# Minibinder variants against a Streptomyces RICIN domain-containing protein

A loop tryptophan stood out at the binding site of the target, a RICIN domain-containing protein from Streptomyces. Nearby strands presented two tyrosines, a valine and a glutamate. All structures described here were computed, so every effect on binding is a prediction, not a measurement.

Target sequence: MLVKNVLGRAATVALAAAALPMTMSTTASASASANTVHWQNVATSVCLNWEEDWNQSAKLTPVGPCSTSSNVDWSQWREVSVDGKYWTFRPSRYANGGWTNLCLTSYNTVVYLEFCQDGNWWQQWEEIWTPNGWKLQHRGAGDVKGYYLDTDGSHLYTEPRNDGMNQVWK

Starting minibinder, 84 residues: DYDDFDFSNDDELLEQSEKLIEVFQEKLEEDDEKYSDRAKLKFELLKMMVADAEAGDVDDEEDLKVLKFMIRNHAEAILKVLKQ

A model of the two together, with the target as the first chain:
Amino acid sequence: MLVKNVLGRAATVALAAAALPMTMSTTASASASANTVHWQNVATSVCLNWEEDWNQSAKLTPVGPCSTSSNVDWSQWREVSVDGKYWTFRPSRYANGGWTNLCLTSYNTVVYLEFCQDGNWWQQWEEIWTPNGWKLQHRGAGDVKGYYLDTDGSHLYTEPRNDGMNQVWK
Amino acid sequence: DYDDFDFSNDDELLEQSEKLIEVFQEKLEEDDEKYSDRAKLKFELLKMMVADAEAGDVDDEEDLKVLKFMIRNHAEAILKVLKQ
């Protein structure tokens, strides 16, 4: 039923509608700073990963074994609420005096990391609970609007909703 | 040669990006192994975004502003690759 603190998010959405926008933190949204996730694919067991880039950015390493590092967890993502329904997913990477400002992005089913931009629907995702785990629905725009994060274990992309476990994350 | 590109002007962004695409395409045809998979991915995205912007497939004004922001970022990344 509830696996990923869903009631907390549902309650946050309801409370944000009633009372609590922007009360979380003025600097980075305290709940967003404390809100981290891992996304492991149910069908393939690979994780959504990032890694350091030589120019001090992070890049998406599309799929691979989940991080076992206690120092730098390249499978850990900060999820930052846009409006309680949509979230951005950002590498949980602190460097150069700040958190990495990159967001999981999709364009025409291609999934990658790009600098975060407020109001950018291509960087926004909804977490959809199912009995088998979470589906991550891309907000997006255009013909591939509303596709779901999906992997075959080697490639990462978005795809229309289906009943398979390749678009289910835990 | 590459110093003549300027992506800062929104009115010229698509034209400048098309010119950049032609240049990079020629470099890829000469020696595609010179460029990383990351650079090639950004290039494919740039081509898709420019084509969509020119076709009018993104018709909401705010969405088009966001698309142009992404086009600029991808074009600048490709330009940086060319200058290496």

In the starting design, the first baseline, that tryptophan, target Trp122, lay against Val66 and Met70 of binder helix 3. From helix 2, Leu45 covered target Val110 and Tyr112, Met49 and Asp52 met target Tyr107, and Lys42 paired with target Glu114. Each binder variant was built on and compared with the baseline, the best design up to that point.

## 1. p.Leu45His and p.Met49Gln

The variant carrying p.Leu45His and p.Met49Gln was predicted to bind far worse and was set aside. These helix 2 positions had rested on target Val110, Tyr112 and Tyr107, but the variant could not be placed reliably. More polar side chains probably suited this hydrophobic patch poorly, although the two effects were not separated.

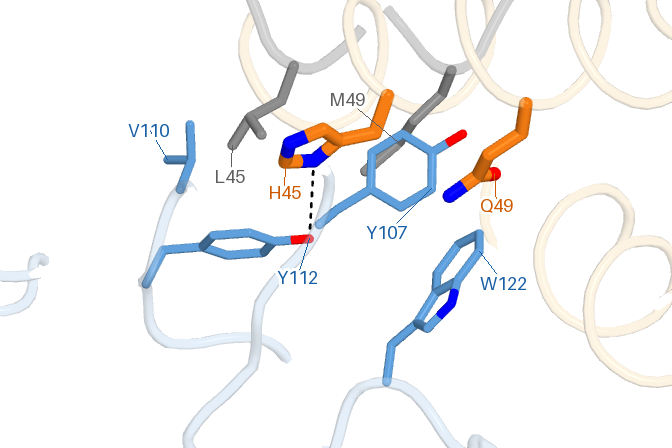
Substitutions p.Leu45His and p.Met49Gln near target Tyr107, Val110 and Tyr112, with old side chains gray, new ones orange and target residues blue. In every panel, a dashed line is a polar contact in that particular model; the description keeps to bonds found in a majority of the models.

## 2. p.Lys42Ile and p.Leu45Lys

Combining p.Lys42Ile with p.Leu45Lys produced a large predicted loss, leaving the baseline unchanged. The substitutions removed the salt-bridge partner of target Glu114 and put a charge where leucine had covered target Val110 and Tyr112. No dependable binding geometry emerged, but the cost of burying lysine was a plausible cause.

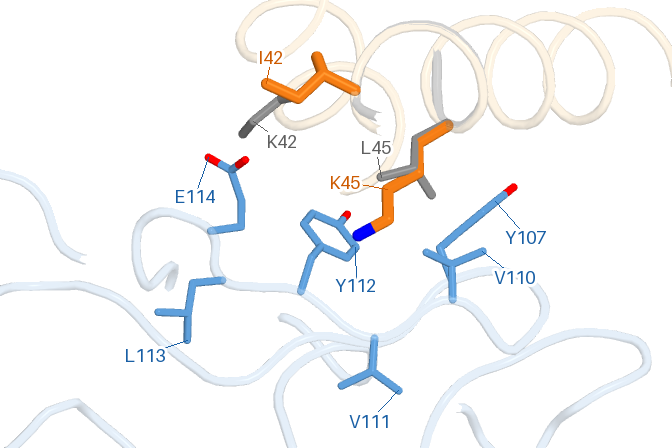
Substitutions p.Leu45Lys and p.Lys42Ile, overlaid on the earlier design's pose, with target Val110, Tyr112 and Glu114.

## 3. p.Lys42Thr and p.Glu44Lys

With p.Lys42Thr and p.Glu44Lys in helix 2, predicted affinity rose sharply, and both were carried forward. Position 42 gave up its salt bridge to target Glu114 and only grazed Ser57, while position 44, previously without a stable partner, brushed target Val110. Elsewhere, binder Arg38 gained a salt bridge to target Glu51 and contact with Lys59. The benefit may therefore have been indirect, and neither substitution could be credited alone.

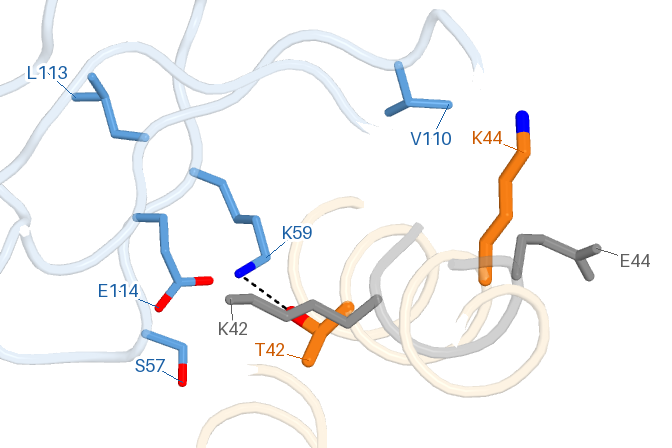
Substitutions p.Lys42Thr and p.Glu44Lys with target Ser57, Val110 and Glu114.

## 4. p.Phe69Gln

The single substitution p.Phe69Gln was predicted to be beneficial and entered the baseline. Both the old and new helix 3 side chains lay against target Gln117. An amide may have suited this polar neighbor better than an aromatic ring, though the unchanged contact did not itself explain the gain.

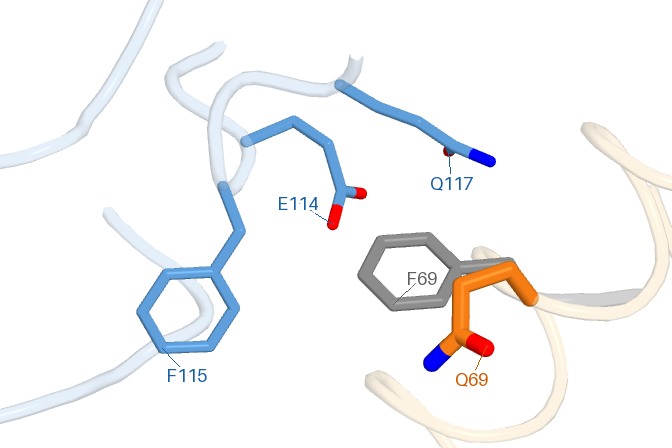
Substitution p.Phe69Gln with target Glu114, Phe115 and Gln117.

## 5. p.Arg38Asn and p.Asp63Gln

Together, p.Arg38Asn and p.Asp63Gln gave a better predicted binder, which became the baseline. In helix 3, Asp63 had only skimmed target Trp122 and Ala141, whereas Gln63 hydrogen-bonded to the backbone of Gly119 and Trp121 and leaned on Trp121 and Trp122. Glutamine is longer than aspartate and can donate hydrogen bonds, which plausibly fitted this loop, although its contribution was not isolated.

In helix 2, position 38 exchanged its links to target Glu51 and Gln56 for contact with Lys59. Binder Leu41 and Val58 gained packing against target Ala58 and Trp122, respectively, while binder Asn73 and His74 loosened their contacts.

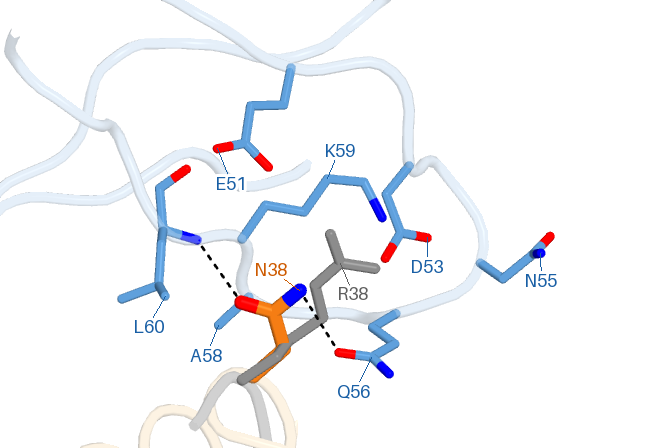
Substitution p.Arg38Asn with target Glu51, Gln56 and Lys59.

## 6. p.Gln63Gly and p.Val66Met

Predicted affinity fell with p.Gln63Gly and p.Val66Met, and neither was kept. Met66 extended valine's contacts with target Asn120 and Trp122 to Gly119 and Trp121, but Gly63 lost the hydrogen bonds and scarcely reached the tryptophans. The broader packing apparently did not make up for the missing glutamine.

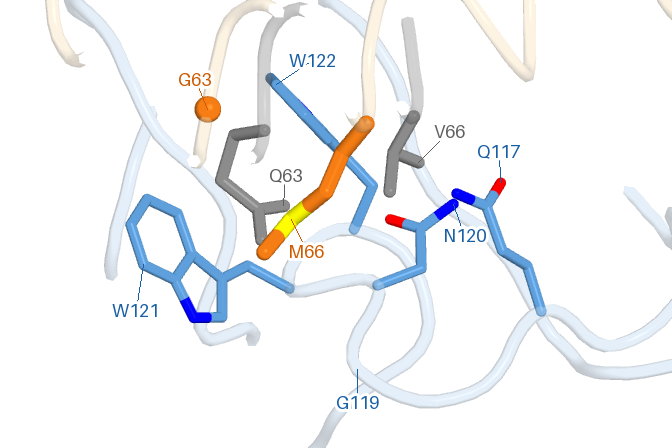
Substitutions p.Val66Met and p.Gln63Gly with target Gly119, Asn120, Trp121 and Trp122.

## 7. p.Met70His

On its own, p.Met70His was predicted to be strongly deleterious and was dropped. Methionine had stretched from helix 3 across target Tyr107, Glu114 and Trp122, while histidine instead hydrogen-bonded to Asn120. A rigid polar ring presumably could not fill the space between the aromatic residues as a flexible nonpolar chain had.

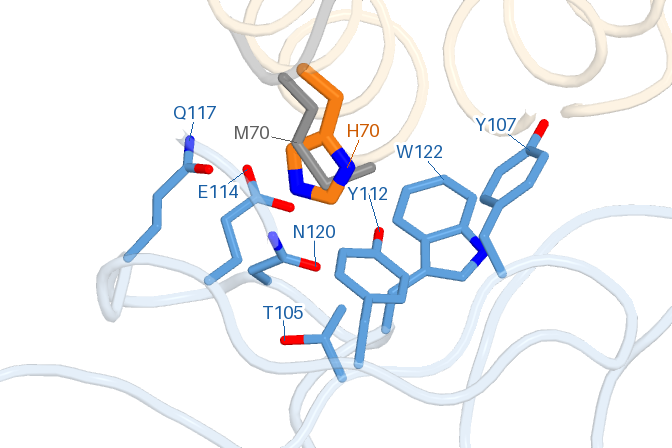
Substitution p.Met70His with target Tyr107, Glu114, Asn120 and Trp122.

## 8. p.Gln63Asp and p.Asn73Tyr

The pair p.Gln63Asp and p.Asn73Tyr made a poorer predicted binder, so the baseline stood. Restoring aspartate removed the hydrogen bonds to the target loop backbone, the likeliest source of the loss. Further along helix 3, Tyr73 remained as marginal as asparagine, grazing target Glu114 and Phe115. Binder Leu41 also parted from target Ala58.

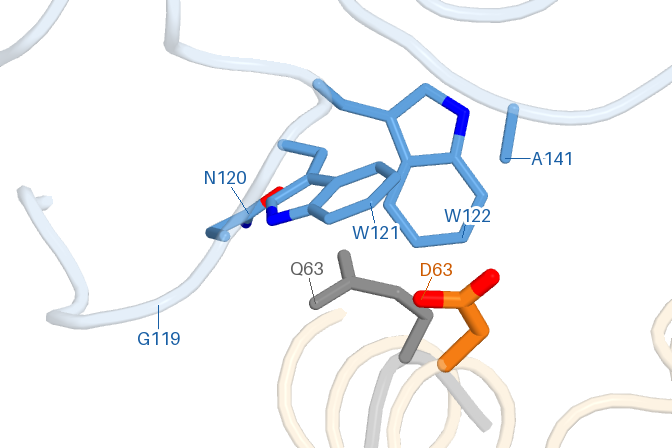
Substitution p.Gln63Asp with target Gly119, Trp121, Trp122 and Ala141.

## 9. p.Gln63Tyr and p.Asn73Gln

A variant with p.Gln63Tyr and p.Asn73Gln was predicted to bind worse and was not retained. Tyr63 rested on target Trp121 and Ala141 without the backbone hydrogen bonds, and Gln73 stayed peripheral. Binder Asp52, Val58 and Met70 each lost some packing. Aromatic bulk seemed a poor replacement for the amide at position 63.

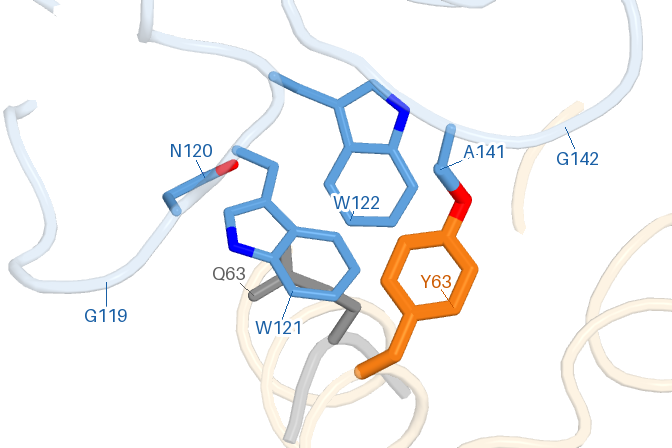
Substitution p.Gln63Tyr with target Trp121, Trp122 and Ala141.

## 10. p.Leu67Glu and p.His74Arg

Jointly, p.Leu67Glu and p.His74Arg in helix 3 were predicted to be neutral and were not adopted. Glu67 traded packing against target Tyr107 for a hydrogen bond while still touching Trp122. Arg74 formed a salt bridge with target Glu114, which histidine had hardly reached, and binder Asp57 and Val58 also gained contacts. The cost of stripping water from charged groups may have offset these additions.

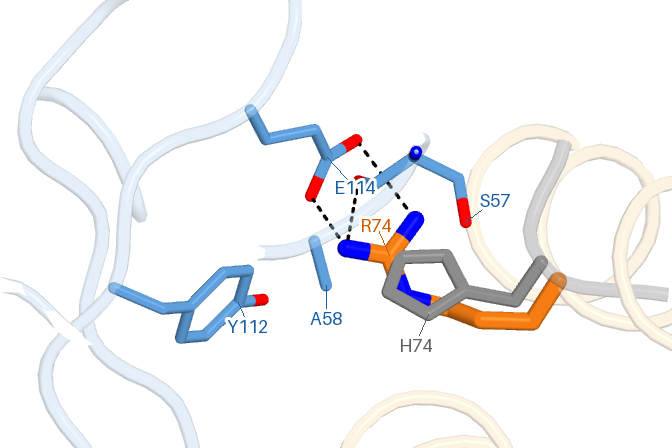
Substitution p.His74Arg with target Ser57, Tyr112 and Glu114.

## 11. p.Asn38Phe and p.Leu67Ile

Introducing p.Asn38Phe and p.Leu67Ile led to a predicted loss, and the baseline held. Phe38 touched target Gln56 in addition to Lys59, while Ile67 kept leucine's partners, target Tyr107 and Trp122. These contacts left the decline unexplained.

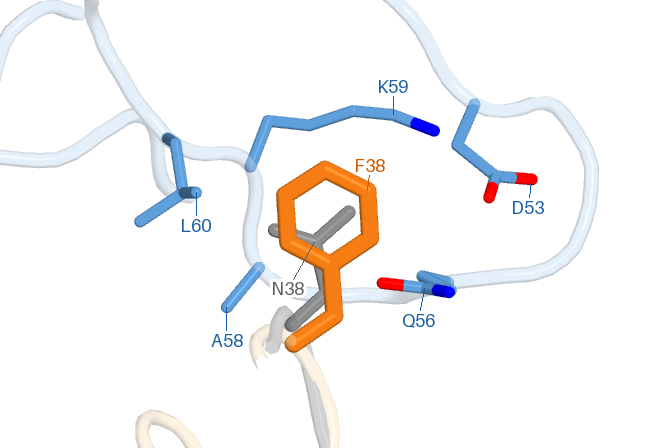
Substitution p.Asn38Phe with target Gln56 and Lys59.

## 12. p.Asp52Arg

After p.Asp52Arg in helix 2, predicted affinity fell steeply, and aspartate was retained. Arginine stayed against target Tyr107 and reached Asp143 for a salt bridge, but the hydrogen bonds to Tyr107 and Asn108 disappeared. Binder Leu41 also left target Ala58, suggesting that the long, positive side chain disturbed the seating of the helix.

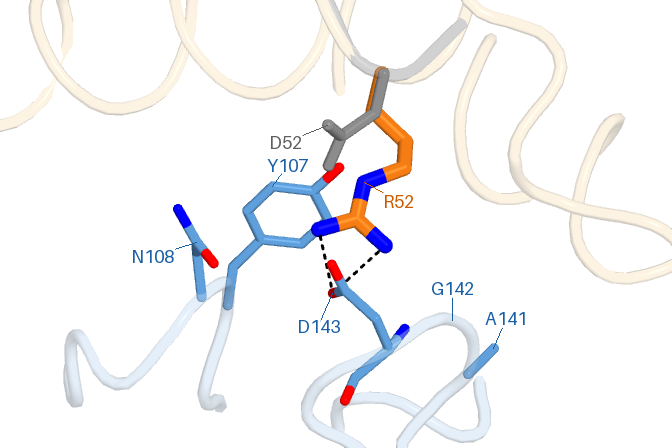
Substitution p.Asp52Arg with target Tyr107, Asn108 and Asp143.

## 13. p.Asp37Ala and p.Leu45Arg

The p.Asp37Ala and p.Leu45Arg variant was a much poorer predicted binder and was discarded. Position 37 had no lasting target contact in either form. Arg45 still lay on target Val110 and Tyr112, but binder Leu41 and Met70 lost some packing as His74 regained some. As in variant 2, a charge on this hydrophobic patch was the probable liability.

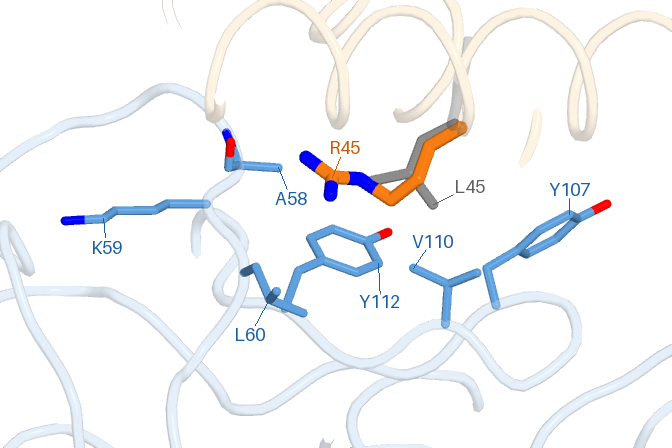
Substitution p.Leu45Arg with target Tyr107, Val110 and Tyr112.

## 14. p.Asp52Pro and p.Ala77Arg

With p.Asp52Pro and p.Ala77Arg, predicted affinity was essentially unchanged, and the baseline remained. Pro52 gave up the hydrogen bonds to target Tyr107 and Asn108. In helix 3, where alanine had merely brushed target Ser57, Arg77 hydrogen-bonded to it and formed a salt bridge with Glu114. Either the effects canceled, or the bonds made by Asp52 were dispensable.

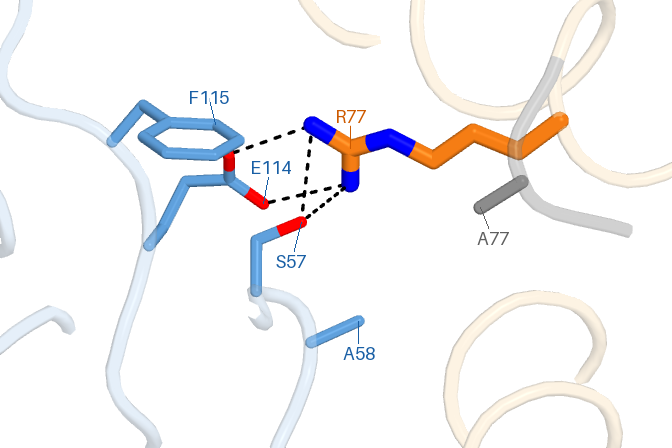
Substitution p.Ala77Arg with target Ser57 and Glu114.

## 15. p.Met49Tyr

The substitution p.Met49Tyr was predicted to be neutral and was not carried forward. Tyrosine preserved the contact with target Tyr107 and added a hydrogen bond to Tyr112, while binder Met70 lost touch with target Glu114. The position appeared to accept either large side chain against Tyr107.

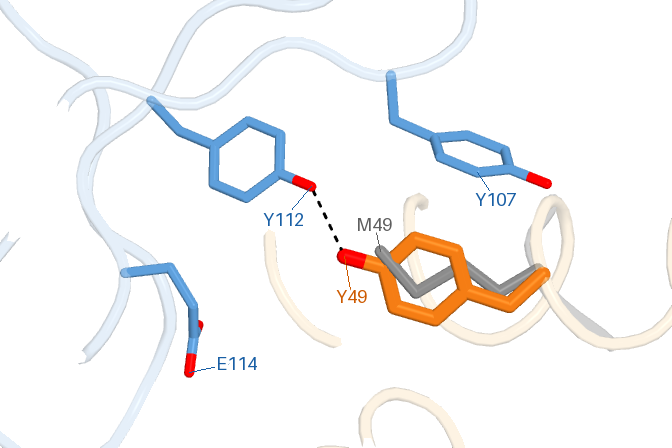
Substitution p.Met49Tyr with target Tyr107, Tyr112 and Glu114.

## 16. p.Leu45Met and p.Gln63Ile

Pairing p.Leu45Met with p.Gln63Ile was predicted to be deleterious, and neither was kept. Met45 still covered target Val110 and Tyr112 and also reached Tyr107. Ile63 lay against target Trp121 and Trp122 but could not hydrogen-bond to the loop, and binder Val58 slipped off Trp122. The missing amide was again the more likely cause.

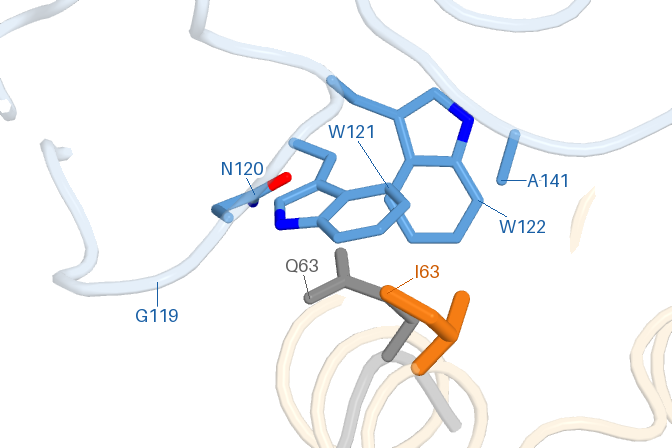
Substitution p.Gln63Ile with target Gly119, Trp121 and Trp122.

## Final design and interface preferences

Variant 5 ranked best overall and was predicted to bind far better than the start, with a confidently modeled interface. It carried p.Arg38Asn, p.Lys42Thr, p.Glu44Lys, p.Asp63Gln and p.Phe69Gln.

Final sequence: DYDDFDFSNDDELLEQSEKLIEVFQEKLEEDDEKYSDNAKLTFKLLKMMVADAEAGDVDDEEQLKVLKQMIRNHAEAILKVLKQ

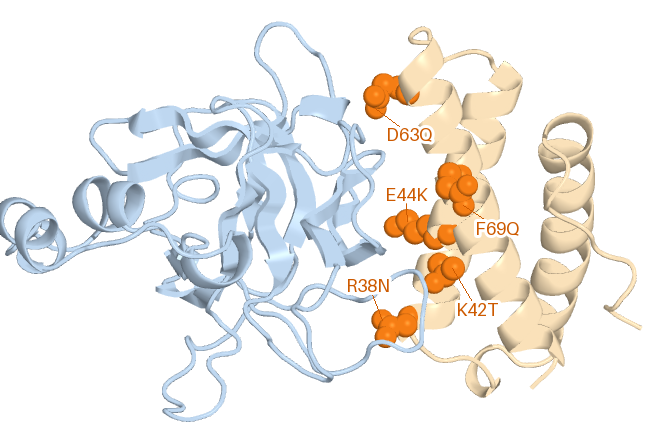
The whole final complex, with the target pale blue, the binder pale orange and side chains that differ from the start as orange spheres.

The predictions favored a hydrophobic binder core: Leu45 on target Val110 and Tyr112, Met48 and methionine or tyrosine at 49 on target Tyr107, and Val66, Leu67 and Met70 around target Trp122. Around this core they favored polar binder residues, with Gln63 bonded to the backbone of the tryptophan loop, Gln69 beside target Gln117, Asp52 at target Tyr107 and Asn108, and Asn38 against target Lys59. Binder Thr42 and Lys44 were favored as a pair despite little direct contact.

The predictions disfavored histidine at binder position 70 and arginine at 52. On the evidence of paired substitutions, they also disfavored polar or positive residues at 45 and every replacement tried for Gln63. Variants that added salt bridges to target Glu114 or Asp143 brought no predicted gain.